The target is a DUF5615 domain-containing protein from Cyanophyceae.

Target sequence: MTDEISVRLRDARPDDKIHLLLWDLPDETEILRIVHYNNAHHVNYRKNLLQRIHPGKSFLTLHHNLDTELNAIKSMCCGVDKQIILLEGFDCLITYLQVTPGSRITLFWKQLEETRKLEKLLWILLPQQLEPKNWPAERIKRIPSG

Starting minibinder sequence: SEEDEAELEEFLATPAARRALSEEQIERIRAAVRDGITVLVYFLVNGRASLLLRDKDGDEEEIFLYPSRN

This is the structural model for those sequences.
Amino acid sequence: MTDEISVRLRDARPDDKIHLLLWDLPDETEILRIVHYNNAHHVNYRKNLLQRIHPGKSFLTLHHNLDTELNAIKSMCCGVDKQIILLEGFDCLITYLQVTPGSRITLFWKQLEETRKLEKLLWILLPQQLEPKNWPAERIKRIPSG
Amino acid sequence: SEEDEAELEEFLATPAARRALSEEQIERIRAAVRDGITVLVYFLVNGRASLLLRDKDGDEEEIFLYPSRN
């Protein structure tokens, strides 16, 4: 029996660049099914961000430190036994950048797209509405809604 | 801190913040920032705001400002 949890992430190439999984609003159970099916390491971006915040910082201005966020994403691939990383919760950064004056979201997307030599196959989960314009089609997989 | 409060006020002056947050919600955020609670304001794809809070003990709480459509 085939269902949506059988989506294959492990065969993606090139396997040292960032791939996008476009999937509208999966619940936690659905995400975990993909994680288990692909034997992936699951990362929640929101939790990772809050755990990295300096003690004493009380309001976050994410657009001022995008190089830090790019480096954090790269670091998620380091020191991990599994070959696939599935990163959820990234929409919180993208939506923040979309509405924040002075943010350099287009440059940030370009820097992500140009990232290479990752140690693991990285998949970033996003709602379809947040698809960046110039991302190579061969590094996108879409899960149909409905 | 005074620097964090200034950054908050700059954010609150944006059109997106003004559309997404009520005066009551803004004052709650101001109080949290004054008290040293870490606040991240972010937006759902439908433009509604959500908050992530981490208190001084490291406890995290997410507060949705609108019901989720999905």

All structures and binding effects here are computed, not measured.

Do the binder substitutions Val39 to Leu and Val41 to Lys tend to improve or spoil predicted binding?

Result: They spoil it badly, leaving no reliable pose. Val39 made backbone hydrogen bonds with target Ser58 and Leu60, and Val41 grazed target Phe59 and Tyr96, probably poor company for a charge. The starting sequence remains the template, the best design so far, which only an improvement replaces.

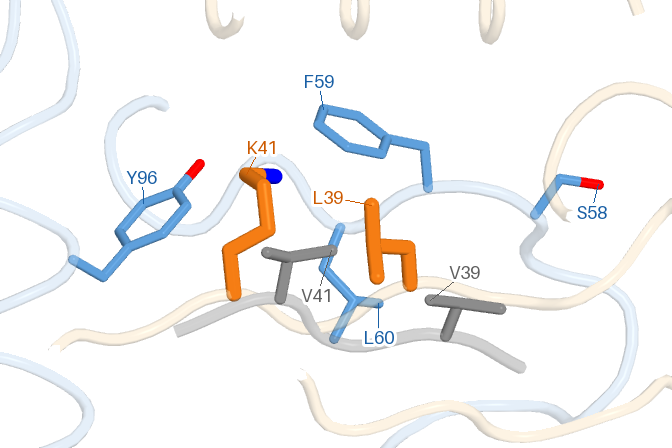
Val39 to Leu and Val41 to Lys (old gray, new orange), with target Ser58, Phe59, Leu60 and Tyr96 (blue). In every panel, a dashed line is a polar contact in that particular model; a bond that most other predictions lack is treated as absent in the text.

Relative to the template, would Leu44 to Asn and Asn46 to Leu be expected to raise or lower binding?

Result: Raise it, and both are kept. Neither position had a steady contact. Now Asn44 brushes target Thr95 and binder Leu40 reaches target Tyr96, so the benefit may be indirect.

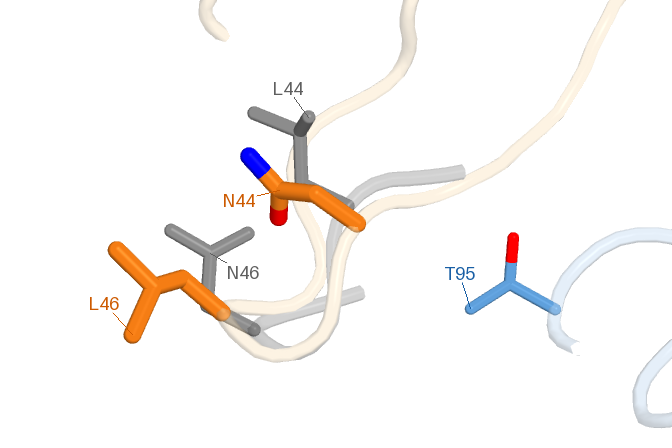
Leu44 to Asn and Asn46 to Leu, with target Thr95.

Is combining Asp4 to Glu, Asp35 to Asn and Tyr42 to Val predicted to be affinity-enhancing, affinity-reducing or affinity-neutral?

Result: Affinity-reducing. Position 4 loses its salt bridge to target Lys57, the smaller Val42 no longer reaches target Tyr96, and backbone hydrogen bonds to target Ser58 and Leu60 disappear elsewhere. Position 35 stays out of contact.

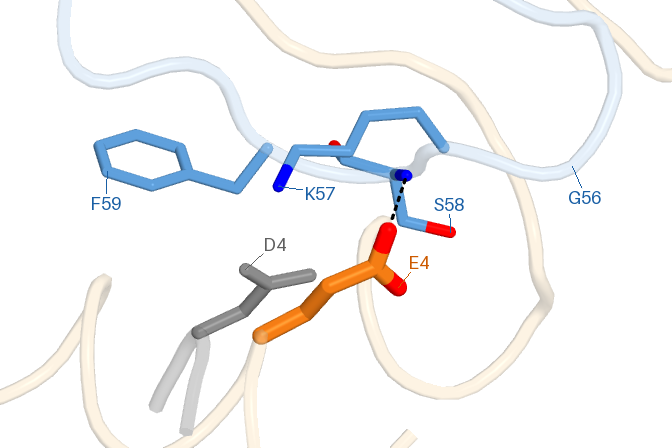
Asp4 to Glu, with target Lys57 and Ser58.

Do Tyr42 to Val and Phe43 to Gly reduce predicted affinity?

Result: Yes, sharply. Position 42 gives up target Tyr96, while position 43 loses target Val99 and shifts its backbone hydrogen bond from target Thr95 to Cys92. Removing both rings probably leaves this nonpolar patch poorly covered.

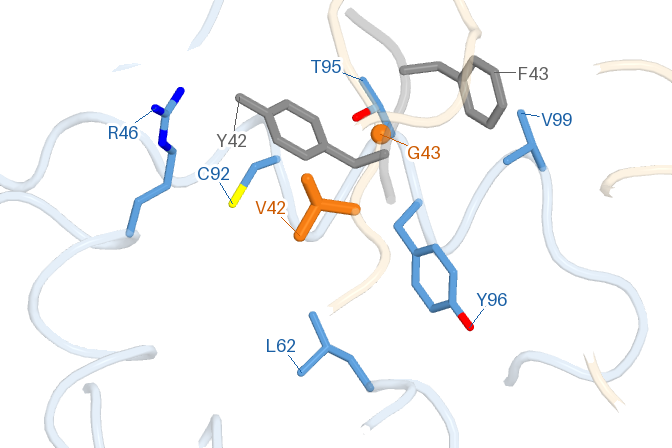
Tyr42 to Val and Phe43 to Gly, with target Cys92, Tyr96 and Val99.

With Glu7 to Asp and Thr14 to Ile, is the design predicted to bind more tightly or more loosely?

Result: More tightly, and it becomes the template. Asp7 preserves the salt bridge to target Lys57. Ile14 adds target Thr100 to the existing Pro101 contact, suggesting that a larger nonpolar group suits this loop, though either substitution could be responsible.

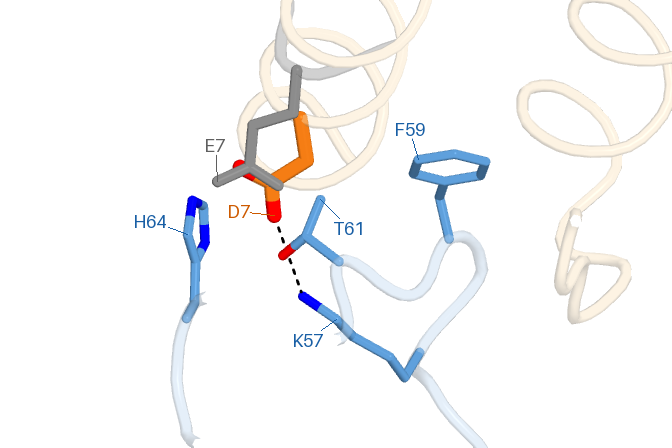
Glu7 to Asp, with target Lys57 and Thr61.

Does Phe11 to Gln tend to improve or spoil modelled binding?

Result: It improves it and is carried forward. Glutamine still lies against target Phe59 and Tyr96, and its amide adds a hydrogen bond to target Thr100 that the ring could not make. This apparently outweighs the loss of binder Asp7's salt bridge.

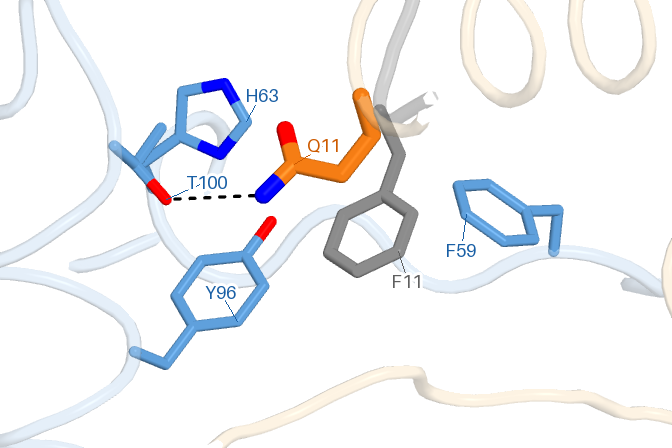
Phe11 to Gln, with target Phe59, Tyr96 and Thr100.

Would Gln25 to Asp, Ile26 to Arg and Asp57 to Glu be expected to raise or lower binding?

Result: Raise it, and all three join the template. None of these positions steadily touches the target before or after, so contacts do not explain the gain.

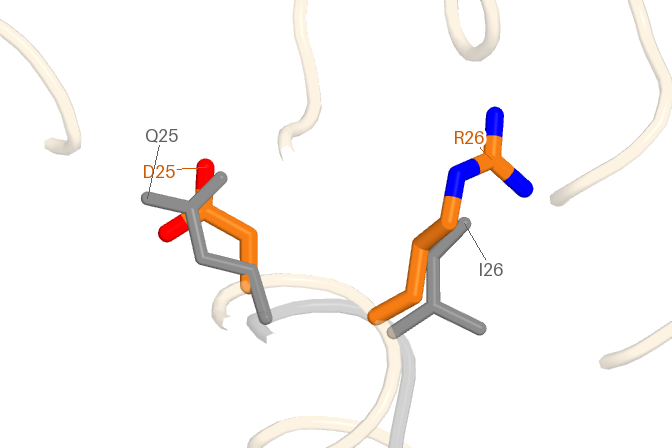
Gln25 to Asp and Ile26 to Arg, with no target residue nearby.

Are Asp4 to Asn and Leu40 to Glu together predicted to enhance, reduce or preserve affinity?

Result: Reduce it greatly, with no dependable pose. Leu40 sat among target Leu60, Leu62 and Tyr96, where burying a carboxylate is probably costly. Asn4 also lacks the charge that paired with target Lys57.

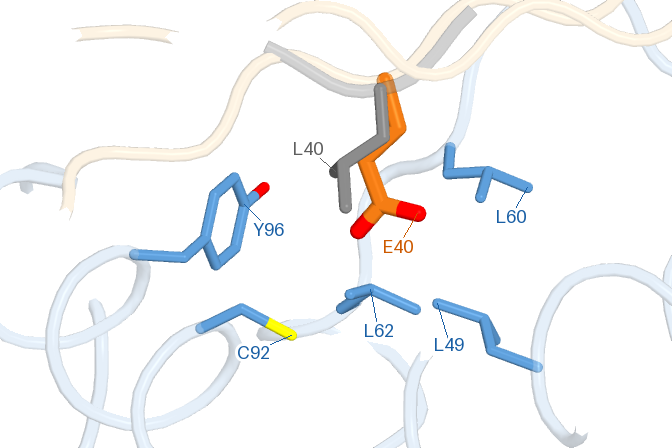
Leu40 to Glu, with target Leu60, Leu62 and Tyr96.

Do Thr38 to Leu and Val45 to Ser reduce computed affinity?

Result: Yes, by a lot. Leu38 touches more of the target but forfeits threonine's hydrogen bond to the backbone of target Lys57. Ser45 hydrogen-bonds to target Gln129 but abandons valine's contacts with target Pro127 and Leu130. The new interactions seem poor replacements.

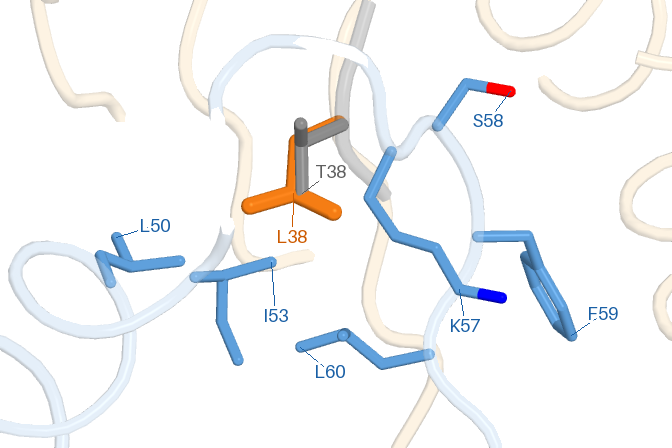
Thr38 to Leu, with target Ile53, Lys57 and Leu60.

With Leu8 to Lys and Gln11 to Arg, is predicted binding tighter or looser than the template's?

Result: Far looser, and the binder cannot be placed reliably. Both original residues rested on target Phe59, and Gln11 bonded to target Thr100. Two long, positive side chains probably suit this aromatic patch badly.

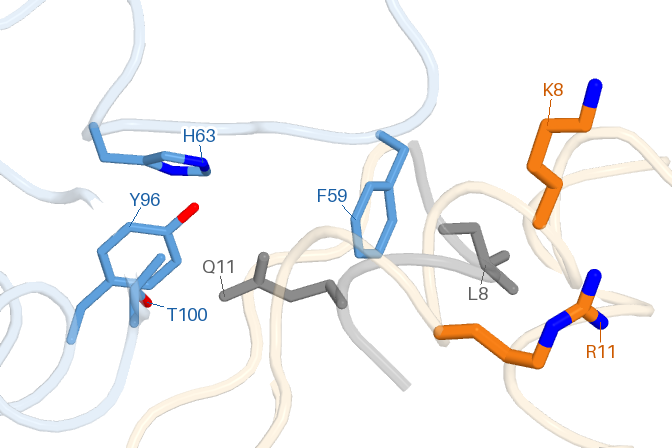
Leu8 to Lys and Gln11 to Arg, overlaid on the template's pose, with target Phe59 and Thr100.

Do Asp4 to Met, Gly36 to Glu and Val39 to Asp tend to improve or spoil predicted binding?

Result: They spoil it severely, and no clear pose emerges. All three positions bordered the target loop around Ser58. A charge replacing Val39 against target Phe59 may disrupt the backbone pairing, although that substitution is not tested alone.

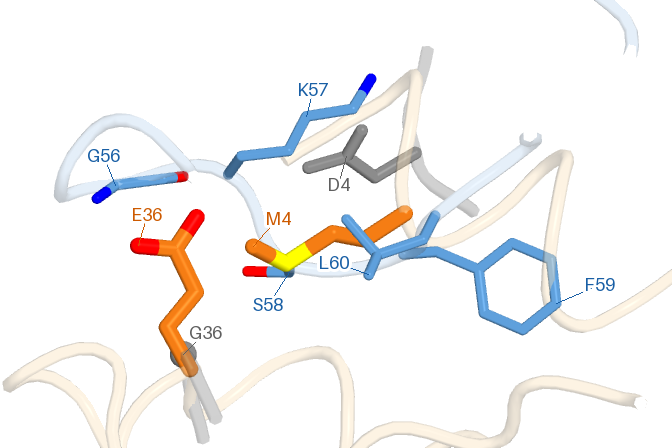
Asp4 to Met and Gly36 to Glu, overlaid on the template's pose, with target Lys57 and Ser58.

Would Ile14 to Trp and Glu62 to Trp be expected to raise or lower binding?

Result: Lower it greatly. Trp14 keeps target Val99 and Pro101 and spreads onto His63, Tyr96 and Thr100, but binder Gln11 loses its hydrogen bond, perhaps through crowding. Trp62 still touches target Arg46 but cannot make glutamate's salt bridge.

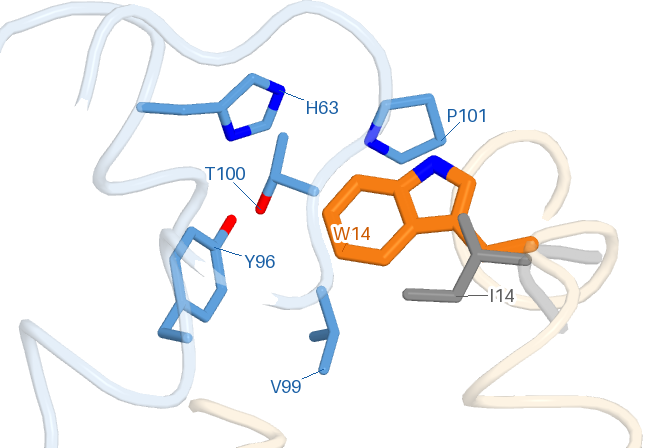
Ile14 to Trp, with target His63, Tyr96 and Thr100.

Is combining Thr38 to Gln, Val45 to Asn and Arg54 to Phe predicted to be affinity-enhancing, affinity-reducing or affinity-neutral?

Result: Strongly affinity-reducing, with no trustworthy pose. Phenylalanine cannot reproduce arginine's hydrogen bonds to the backbone of target Leu50 and Ile53. The design also alters Thr38, another backbone partner, and makes the nonpolar position 45 polar, so the cause may be shared.

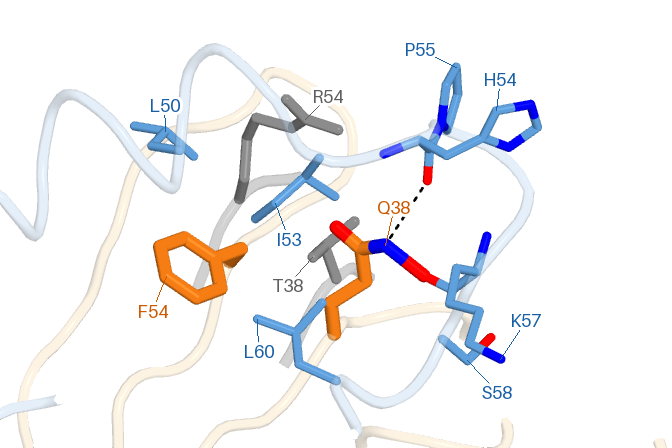
Thr38 to Gln and Arg54 to Phe, with target Leu50, Ile53 and Lys57.

Do Thr38 to Glu and Glu60 to Met reduce predicted affinity?

Result: Yes, steeply, and the pose becomes uncertain. Glu60 leaned on target Leu50, while Thr38 bonded to the backbone of target Lys57. Glutamate is longer than threonine and lacks its hydroxyl donor, which may contribute.

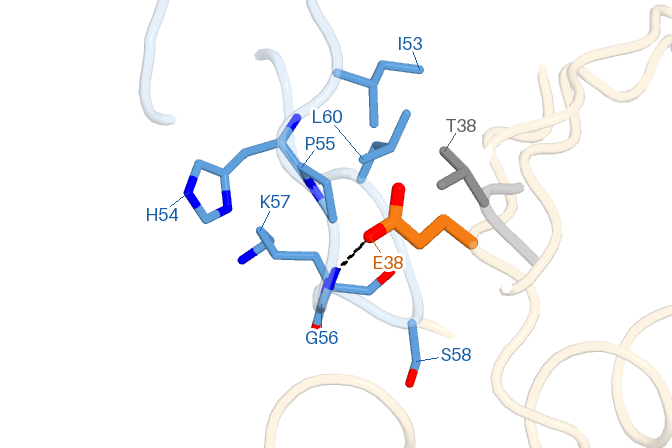
Thr38 to Glu, with target Lys57 and Leu60.

Is the Asp7 to Trp design expected to bind more tightly or more loosely than the template?

Result: Much more loosely, without a credible pose. Asp7 only rested against target Thr61, so lost contact hardly explains the drop. The bulky ring may simply not fit.

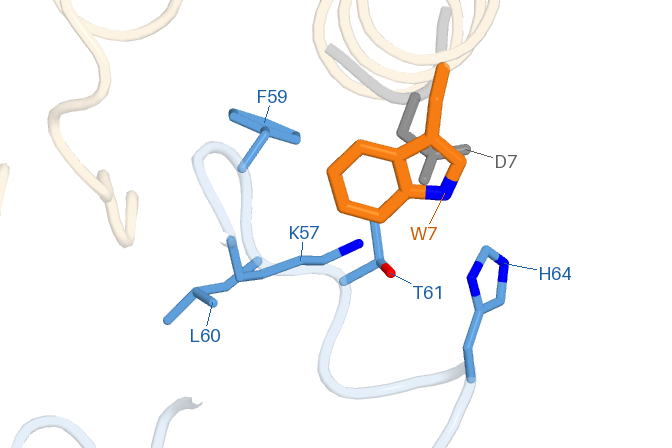
Asp7 to Trp, overlaid on the template's pose, with target Phe59 and Thr61.

Does Asp4 to Thr tend to improve or spoil computed binding?

Result: It seems to do neither, and the template stands. Threonine only skims target Ser58 and Phe59, so aspartate's salt bridge to target Lys57 and hydrogen bond to target Ser58 appear dispensable.

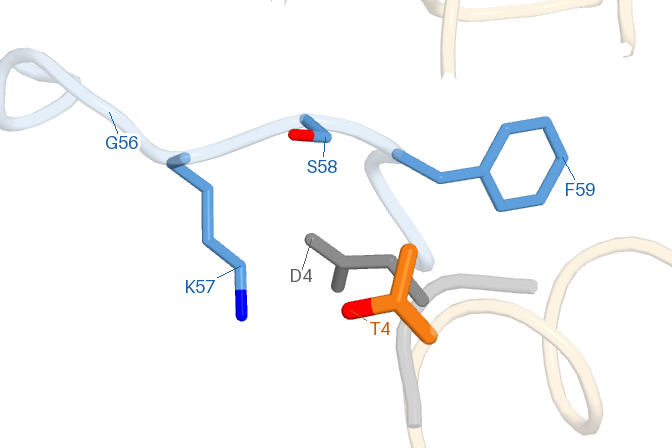
Asp4 to Thr, with target Lys57, Ser58 and Phe59.

Would Tyr42 to Phe be expected to raise or lower binding?

Result: Lower it. The ring keeps target Cys92 but leaves target Arg46 for Leu49, Leu62 and Tyr96. Tyrosine's hydroxyl may suit the polar surroundings of the arginine, although no hydrogen bond is evident.

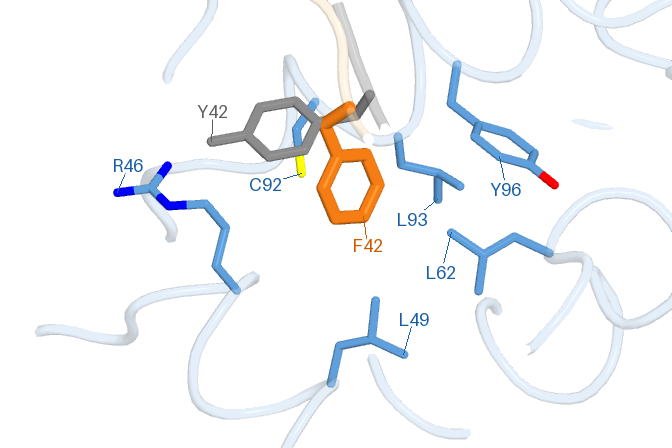
Tyr42 to Phe, with target Arg46, Leu49 and Cys92.

Is Val39 to Phe predicted to enhance, reduce or preserve affinity?

Result: Reduce it heavily, leaving no convincing pose. Valine fitted against target Phe59 while its backbone paired with target Ser58 and Leu60. The designs with leucine or aspartate here also fare badly, consistent with a need for a compact, nonpolar residue that favors a strand.

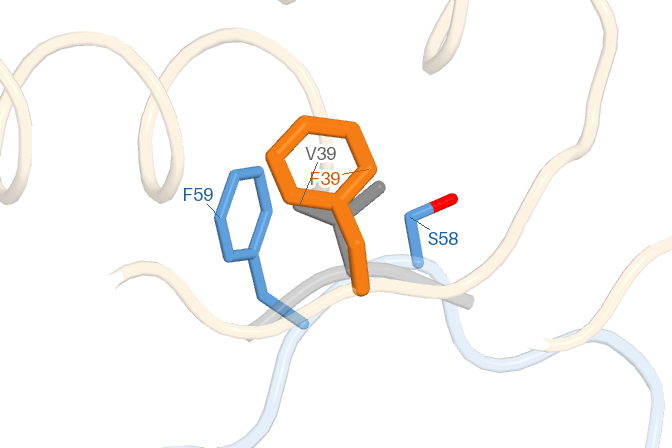
Val39 to Phe, with target Ser58 and Phe59.

Does Asp35 to Ser reduce predicted affinity?

Result: No, it seems steady, and the template is unchanged. Neither side chain makes a lasting target contact, which plausibly explains the tolerance.

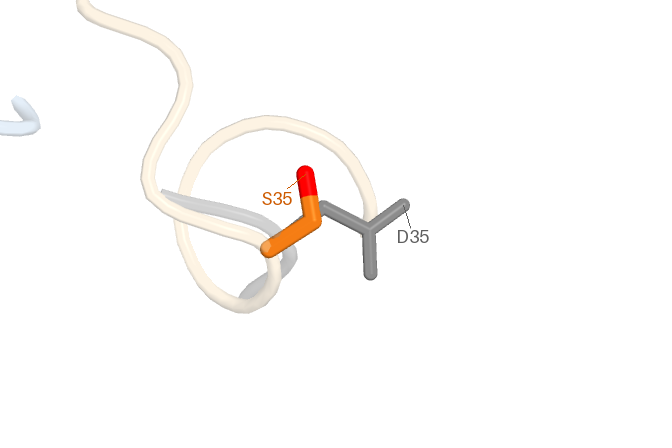
Asp35 to Ser, with no target residue nearby.

The best design overall carries Glu7 to Asp, Phe11 to Gln, Thr14 to Ile, Gln25 to Asp, Ile26 to Arg, Leu44 to Asn, Asn46 to Leu and Asp57 to Glu. It is predicted to bind far better than the start, with a confidently modelled interface.

Final sequence: SEEDEADLEEQLAIPAARRALSEEDRERIRAAVRDGITVLVYFNVLGRASLLLRDKEGDEEEIFLYPSRN

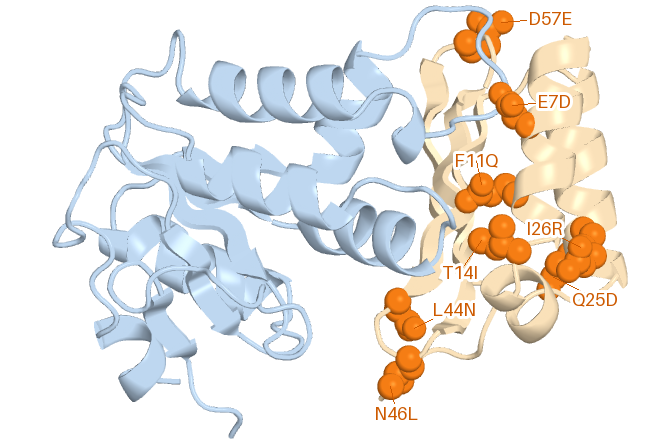
The final complex, with the target pale blue, the binder pale orange and the substituted side chains as orange spheres.

The predictions favor a binder strand that pairs with the target backbone at Ser58 and Leu60 and covers the nonpolar surface nearby. On the binder, that means a small hydrogen-bonding Thr38, compact Val39 and Val41, hydrophobic Leu40, aromatic Phe43, tyrosine in preference to phenylalanine at 42, and nonpolar Val45 in the following loop. Of these positions, only 39 and 42 are tested alone.

Around the strand, they favor Gln11 for its hydrogen bond to target Thr100. Combined substitutions also point to a medium-sized nonpolar residue at 14, Leu8 against target Phe59, Arg54 bonding to the target backbone and Glu62 pairing with target Arg46. Binder positions 4 and 35 tolerate other small polar residues. The changes to avoid are charges facing target Phe59, Leu60 or Tyr96, large rings at binder positions 7, 39 and probably 14, and extra packing bought at the cost of the hydrogen bonds from Gln11 or Thr38.